Biochemist: A cysteine sits among aromatic and aliphatic side chains at this site on the Co-chaperone DjlA N-terminal domain-containing protein from a Gammaproteobacteria bacterium.

The target is: MESRSNADAIECYSFLVMFANDGLIDAAELAFCEKLALADGVVDDDERDVLRRIFSRVDPARLAPQVRDEIASFRARYGI

The starting 79-residue minibinder is: SSEKELERELKELIKSIKKFIRELRRAKKRGDSKKRIKKIVKKVAKAVQDFFEDHDKISKKDFRKIMRQIRKVYLILQQ

This is the structural model for those sequences.
Amino acid sequence: MESRSNADAIECYSFLVMFANDGLIDAAELAFCEKLALADGVVDDDERDVLRRIFSRVDPARLAPQVRDEIASFRARYGI
Amino acid sequence: SSEKELERELKELIKSIKKFIRELRRAKKRGDSKKRIKKIVKKVAKAVQDFFEDHDKISKKDFRKIMRQIRKVYLILQQ
Repeated sequence: MESRSNADAIECYSFLVMFANDGLIDAAELAFCEKLALADGVVDDDERDVLRRIFSRVDPARLAPQVRDEIASFRARYGI
Repeated sequence: SSEKELERELKELIKSIKKFIRELRRAKKRGDSKKRIKKIVKKVAKAVQDFFEDHDKISKKDFRKIMRQIRKVYLILQQ
């Protein structure tokens, strides 16, 4: 069985969308990063590390409440 | 088969990203607005998103082909 990690894809995608959105990520973009991280049903350590870096860069005061809440929920569920 | 369909869609994705990279390079050389540059970058992000929404699993070889192109966009934006 072949293990798959999307850490590089998450990092590159998030960089592109955050560049286009002035350092922000919207709900649909966040959902896609979550989908990439969960492609095999688990968030691996490399994906976790990338997501930690991404989430540390966004200013929670600038995020829509829905996005902020989903980030917190996702981090809690998967130990990010 | 779904494998042949994946191969065709991957070729089209790579072709599209290469087109957007050329568009991005020209826009940077011309000194186009930040808004224009961001629009091109969004096209790349959308193309990648659409492909992965349709394909849950791809080989590491095929994934690396995509990431090679994305890294070119990344490097252009660092300039």

Structural biologist: The structures and outcomes here are all computed predictions, with no experimental test behind them. Binder helices 2 and 3 form the interface, with helix 3 covering that cysteine, target C12. Residues belong to the binder unless I say target. Each step modifies the reference, the best design so far.

Biochemist: Is my colleague right that E53Q/D56S binds more poorly than the start?

Structural biologist: No, predicted binding is comparable. Q53 gives up the glutamate's packing against target F32, while loop position 56 only grazes target K35 either way. New contacts elsewhere, including V48 with target F32, may compensate. The start remains the reference.

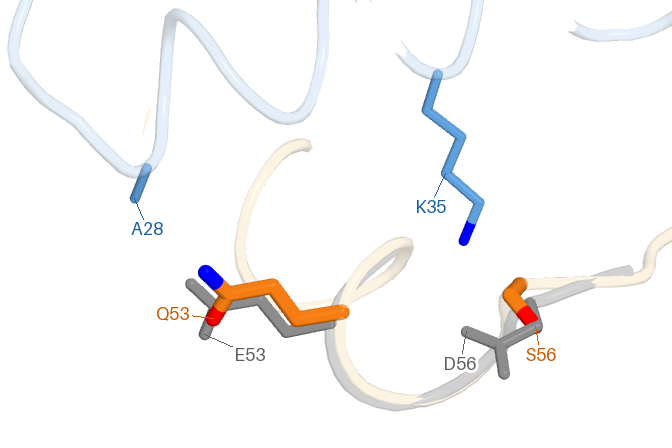
E53Q/D56S near target A28 and K35, with old side chains gray, new ones orange and target residues blue. Throughout, dashed lines are the polar contacts of just the one model drawn; the description keeps to bonds found in a majority of the models.

Biochemist: What would you anticipate from Q49E/K60Y?

Structural biologist: A decline in predicted binding. Q49, in helix 2, hydrogen-bonds to target Y13 and rests against target F32. Glutamate loses both contacts and puts a negative charge near target E29. That probably outweighs the packing Y60 finds against target R4.

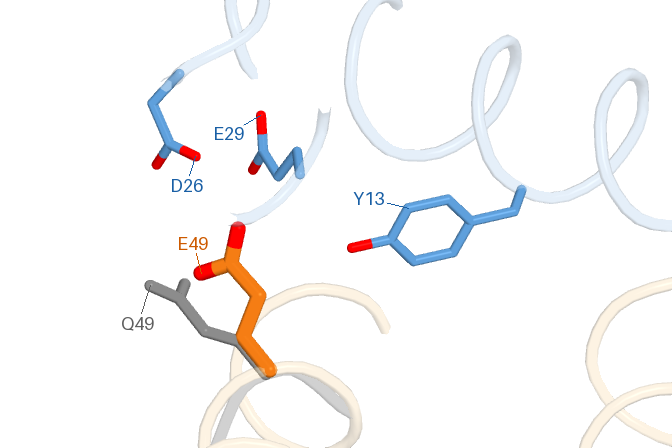
Q49E with target Y13, D26 and E29.

Biochemist: Weaker or stronger with F52L/K60P?

Structural biologist: Weaker, as modelled. L52 still meets target F32 and adds target Y13, but the binder shifts and K42 loses its hydrogen bond to target N21. P60 has no lasting contact, and proline could disturb the start of helix 3. Either change may be responsible.

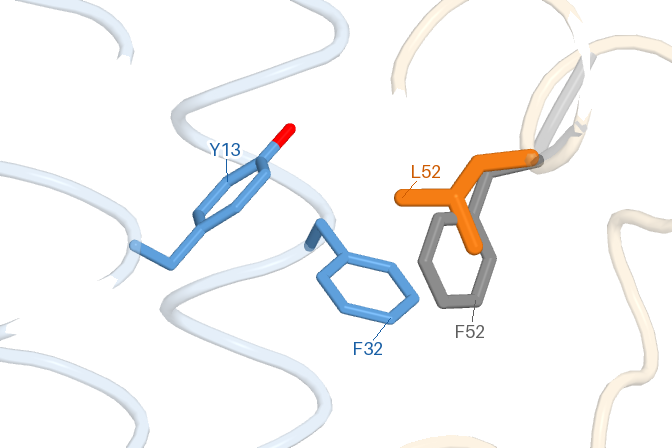
F52L beside target Y13 and F32.

Biochemist: Is binding better after K42E/Q49M/F52Y/I70R, or not?

Structural biologist: It's predicted to be far worse, with no reliable bound arrangement to inspect. The changes replace the hydrogen-bond partners of target N21 and Y13, and put a charge where I70 lies against target C12 and L16. Burying arginine could be costly, but I can't single it out.

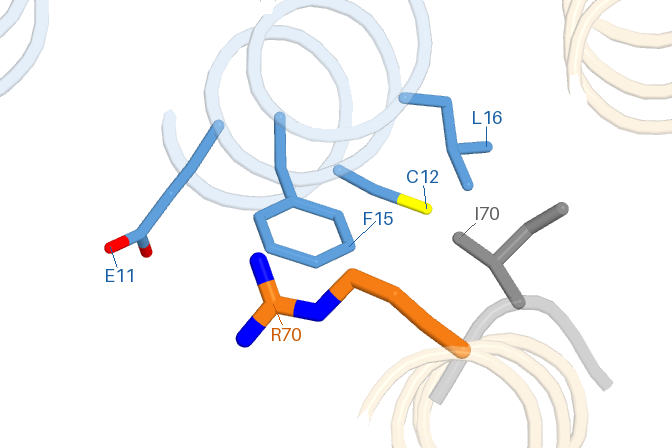
I70R with target E11, C12, F15 and L16.

Biochemist: K42Y/K60L would impair recognition of the target. True?

Structural biologist: True, according to the prediction. Y42 stays against target A20 but lacks the lysine's hydrogen bond to target N21, a plausible cost. K60 only skims target E2 and S3, and leucine finds no steady partner there.

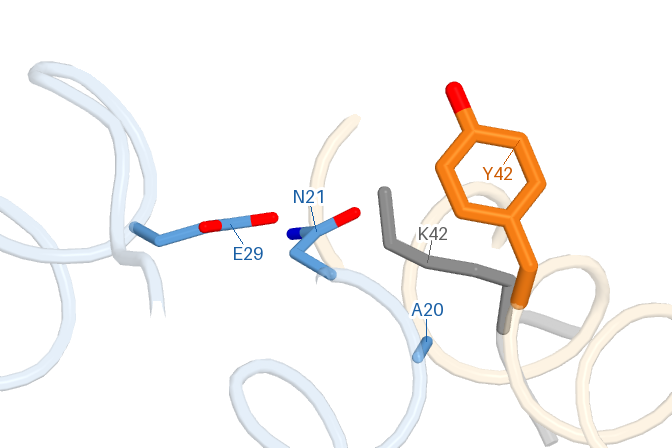
K42Y near target A20, N21 and E29.

Biochemist: How does K38L/V44F/K60H affect the bound state?

Structural biologist: It is greatly destabilised in the model, leaving the binder's placement uncertain. Leucine cannot keep K38's salt bridge to target D22, and phenylalanine may crowd the spot where V44 brushes target L16. Both are inferences, and I can't separate out the peripheral change at 60.

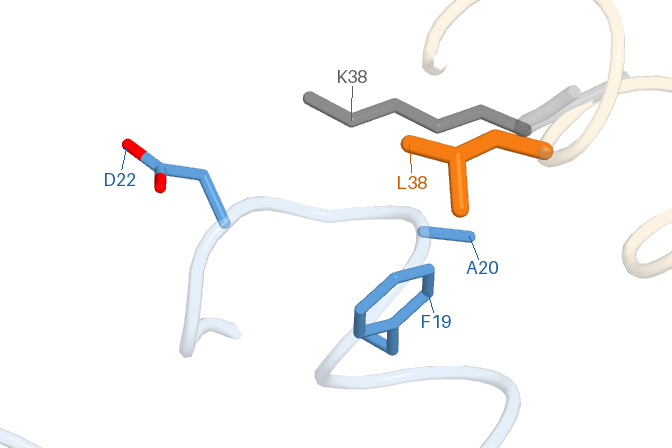
K38L with target F19, A20 and D22.

Biochemist: For K42R/V73A/Y74A, my colleague expects poorer binding than the reference. Do you agree?

Structural biologist: No, it is predicted to bind more strongly, and becomes the reference. R42 hydrogen-bonds to the backbone of target A20, replacing the lysine's bond to target N21. In helix 3, A73 still meets target L16, while position 74 trades target F15 for C12. The binder also shifts, bringing V48 onto target F32 and F63 onto target N6 and L36, so the gain may come partly from reseating.

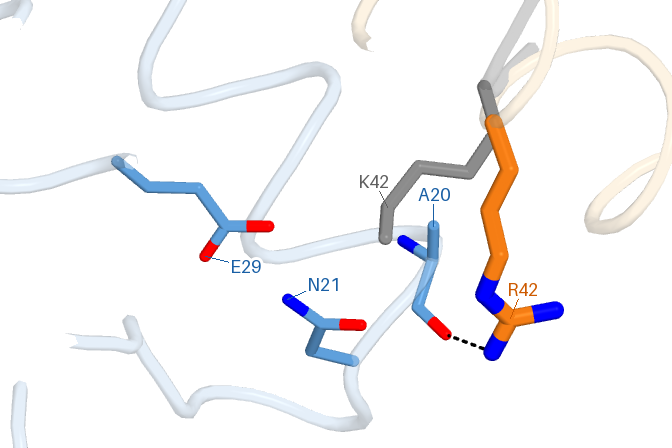
K42R near target A20, N21 and E29.

Biochemist: What would you expect if A45L/L77I goes on top?

Structural biologist: A predicted improvement, and both changes carry forward. A45, in helix 2, hardly reaches target Y13 and V17, whereas leucine nestles against both and target L16. I77 keeps the same partners as before, target F15 and F19. Filling a hydrophobic gap at 45 seems the likelier cause, though it isn't isolated.

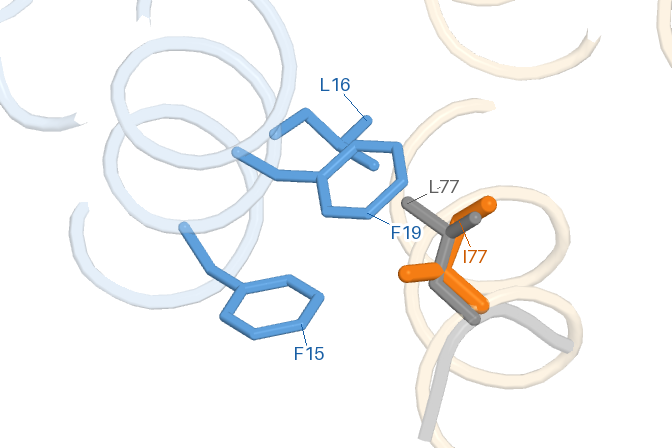
L77I beside target F15, L16 and F19.

Biochemist: Q49V/R71F: weaker or stronger?

Structural biologist: Weaker, by prediction. Valine cannot make Q49's hydrogen bond to target Y13. In helix 3, F71 lies against target D8, A9 and C12, but forfeits the arginine's salt bridge to that aspartate. The added packing apparently doesn't repay the polar losses.

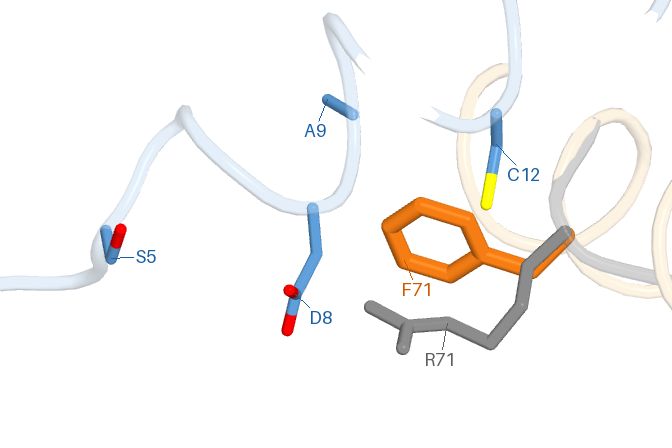
R71F with target S5, D8, A9 and C12.

Biochemist: Does R42Q/V48Y/F63I make binding better, or not?

Structural biologist: No, computed binding is worse. Q42 loses the hydrogen bond to the target A20 backbone, position 48 switches from target F32 to Y13, and I63 scarcely reaches target L36, where phenylalanine sits snugly. Shorter reach at 42 and 63 may contribute.

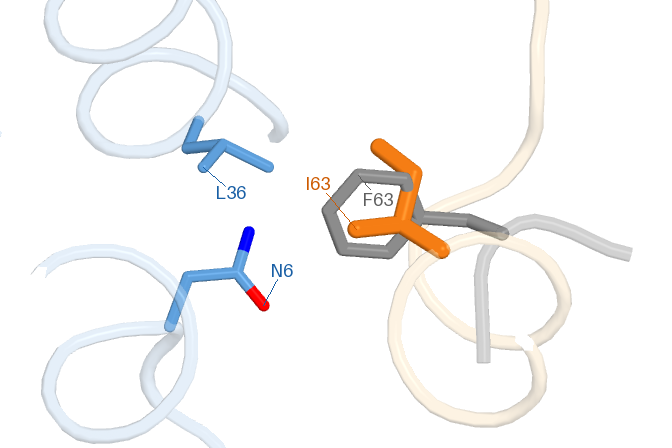
F63I near target N6 and L36.

Biochemist: True or false: V41F/F52M would impair recognition?

Structural biologist: True, severely so in the prediction, and no dependable complex emerges. V41 fits against target L16, F19 and A20, where a phenyl ring may be too bulky. F52 contacts target F32 and K35, so its replacement could matter too.

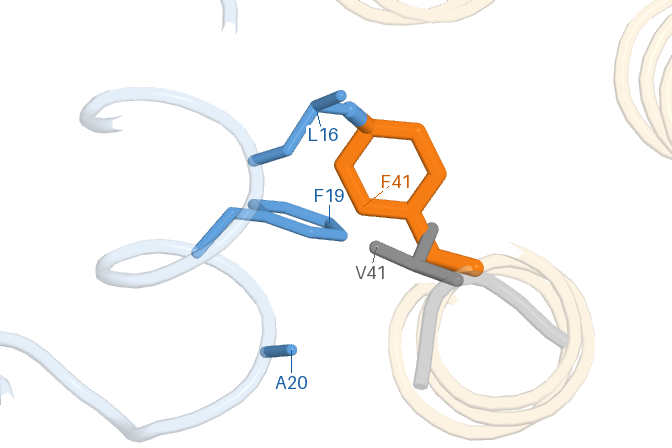
V41F with target L16, F19 and A20.

Biochemist: How would you characterise the bound state with F52N/K60E/A74Y/I77L?

Structural biologist: Stabilised, in the model, making this the new reference. N52 keeps contact with target F32, and both leans on and hydrogen-bonds to target K35. Loop residues H55 and D56 gain backbone hydrogen bonds to that lysine. Y74 and L77 are the starting residues restored: the tyrosine covers target C12 and F15, and the leucine target F15, L16 and F19. E60 merely grazes target R4. Both the polar network and the packing could help.

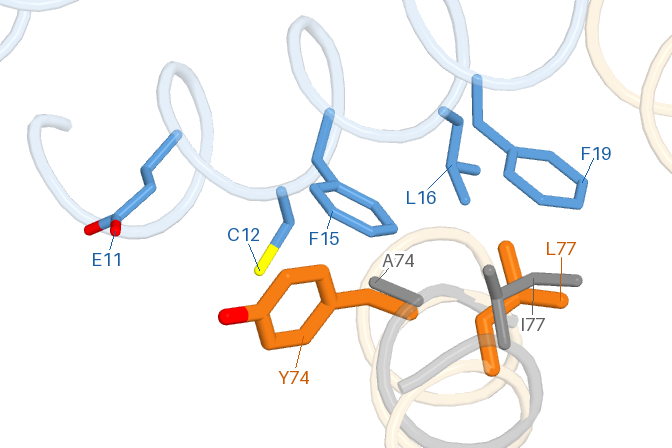
I77L and A74Y with target C12, F15, L16 and F19.

Biochemist: My colleague thinks I37L/K39R/E53Q/M67F binds more poorly. Your opinion?

Structural biologist: Predicted binding is comparable, so the reference stays. L37 meets target F19 just as isoleucine does, and positions 39 and 53 have little or no contact. F67 keeps target A9 but exchanges target F32 and L36 for D8 and C12, apparently without much net effect.

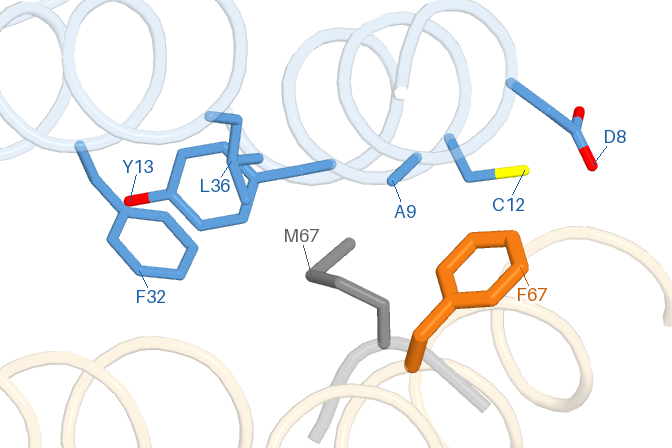
M67F among target D8, A9, C12, Y13, F32 and L36.

Biochemist: What do you anticipate for R42K/A47E/R64E?

Structural biologist: Essentially no difference in predicted binding, and the changes aren't kept. Positions 47 and 64 have no persistent target partner before or after. K42 rests on target A20 without the arginine's hydrogen bond, which suggests that bond is dispensable here.

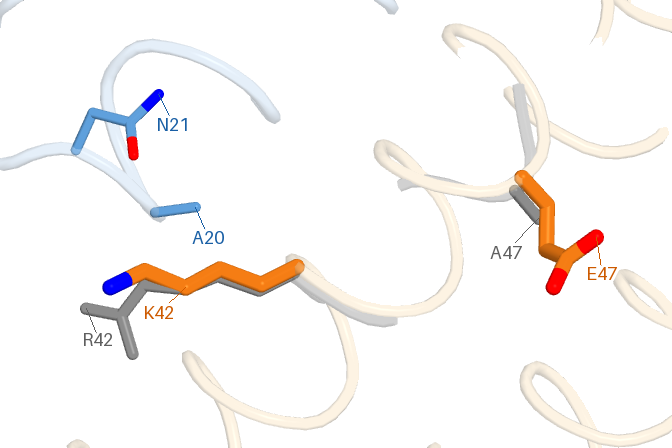
R42K and A47E, shown with target A20 and N21.

Biochemist: Is the binder weaker or stronger with V41A/R42Y?

Structural biologist: Weaker, the model says. A41 retains target F19 but no longer reaches target L16 and A20, probably leaving a gap. Y42 loses the backbone hydrogen bond and only brushes target A20 and N21. Tyrosine here accompanies a decline again, though never as the sole change.

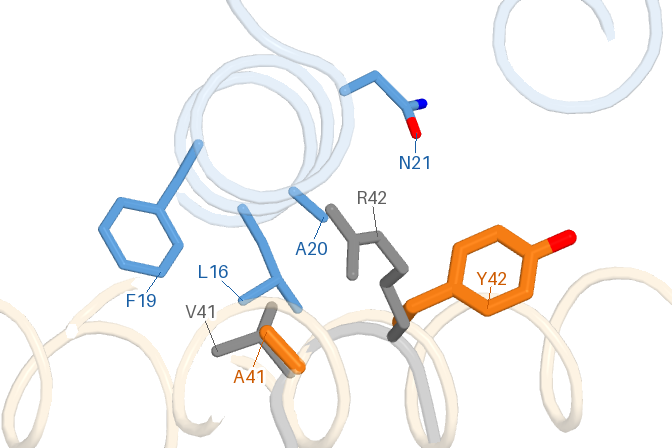
V41A/R42Y with target L16, F19, A20 and N21.

Biochemist: Is binding any better after L45H/N52D/E53Q/A73K?

Structural biologist: No, it's predicted to be much worse, and the new contacts can't be assigned with confidence. L45 and A73 both adjoin target L16, so histidine and lysine would bring polarity onto a hydrophobic patch, a likely penalty. N52D also alters a partner of target K35, while E53 has little contact to lose.

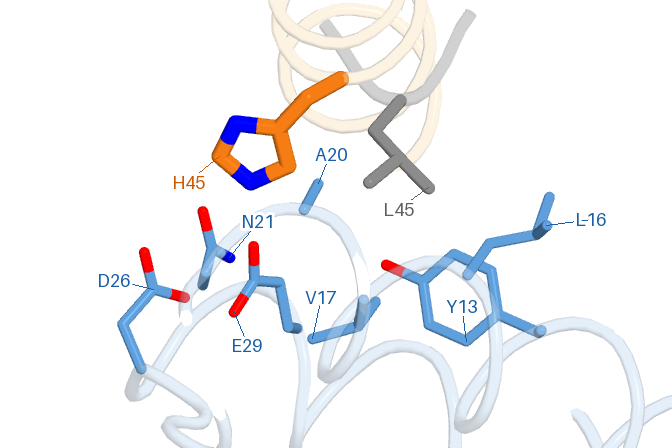
L45H laid onto the reference's pose, near target Y13, L16, V17 and A20.

Biochemist: Q49V/F63M would impair recognition. True?

Structural biologist: Not true; predicted recognition improves, and both changes are kept. V49 gives up the hydrogen bond to target Y13 and settles against target A28 and E29. M63 retains target F32, K35 and L36, losing target A39, while I58 gains contact with target K35 and E60 with target D40. Since Q49V fares worse alongside R71F, its effect may depend on its surroundings, or the accompanying changes may decide both results.

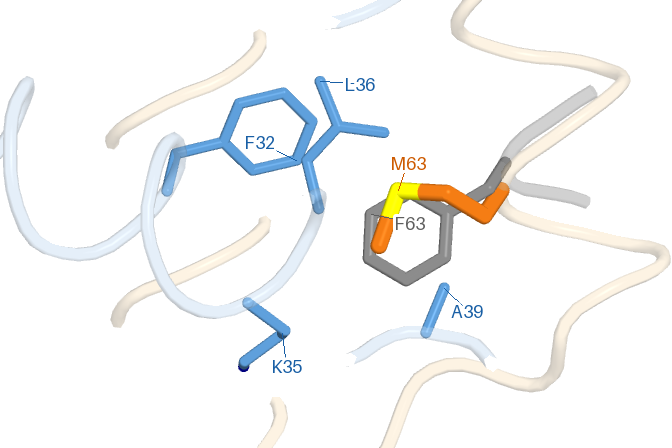
F63M with target F32, K35, L36 and A39.

Biochemist: Which design comes out best overall?

Structural biologist: That one, predicted to bind far better than the start. It carries K42R/A45L/Q49V/F52N/K60E/F63M/V73A.

Its sequence is: SSEKELERELKELIKSIKKFIRELRRAKKRGDSKKRIKKIVRKVLKAVVDFNEDHDKISEKDMRKIMRQIRKAYLILQQ

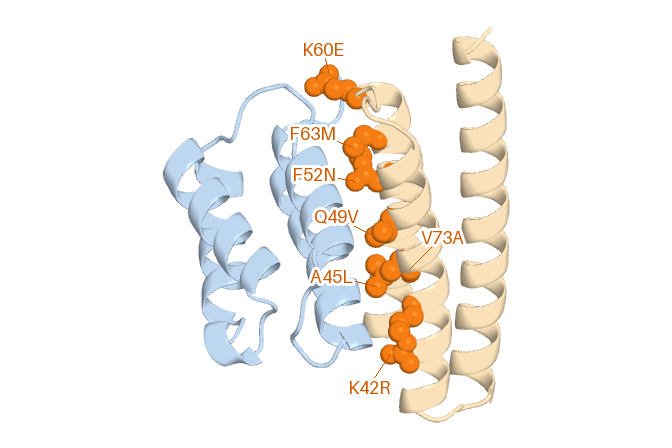
The final complex, with the target pale blue, the binder pale orange and side chains that differ from the start as orange spheres.

Biochemist: So what does this target want from a binder?

Structural biologist: The predictions favor a fitted hydrophobic face with polar edges, although grouped changes leave individual preferences uncertain. I37, V41, L45, I70, A73, Y74 and L77 cover the target helix from C12 to A20. Size seems to matter, with valine favored at 41 and leucine at 45. V48, V49, M63 and M67 supply nonpolar packing along the target helix from A28 to L36.

Around that face, they favor positive charges at 38 and 71 for target D22 and D8, arginine or lysine at 42 by target A20, and N52 with the following loop to hydrogen-bond to target K35. They argue against removing those salt bridges, shrinking or greatly enlarging 41, placing an acid at 49 beside target E29, or putting polar or charged side chains at 45, 70 and 73.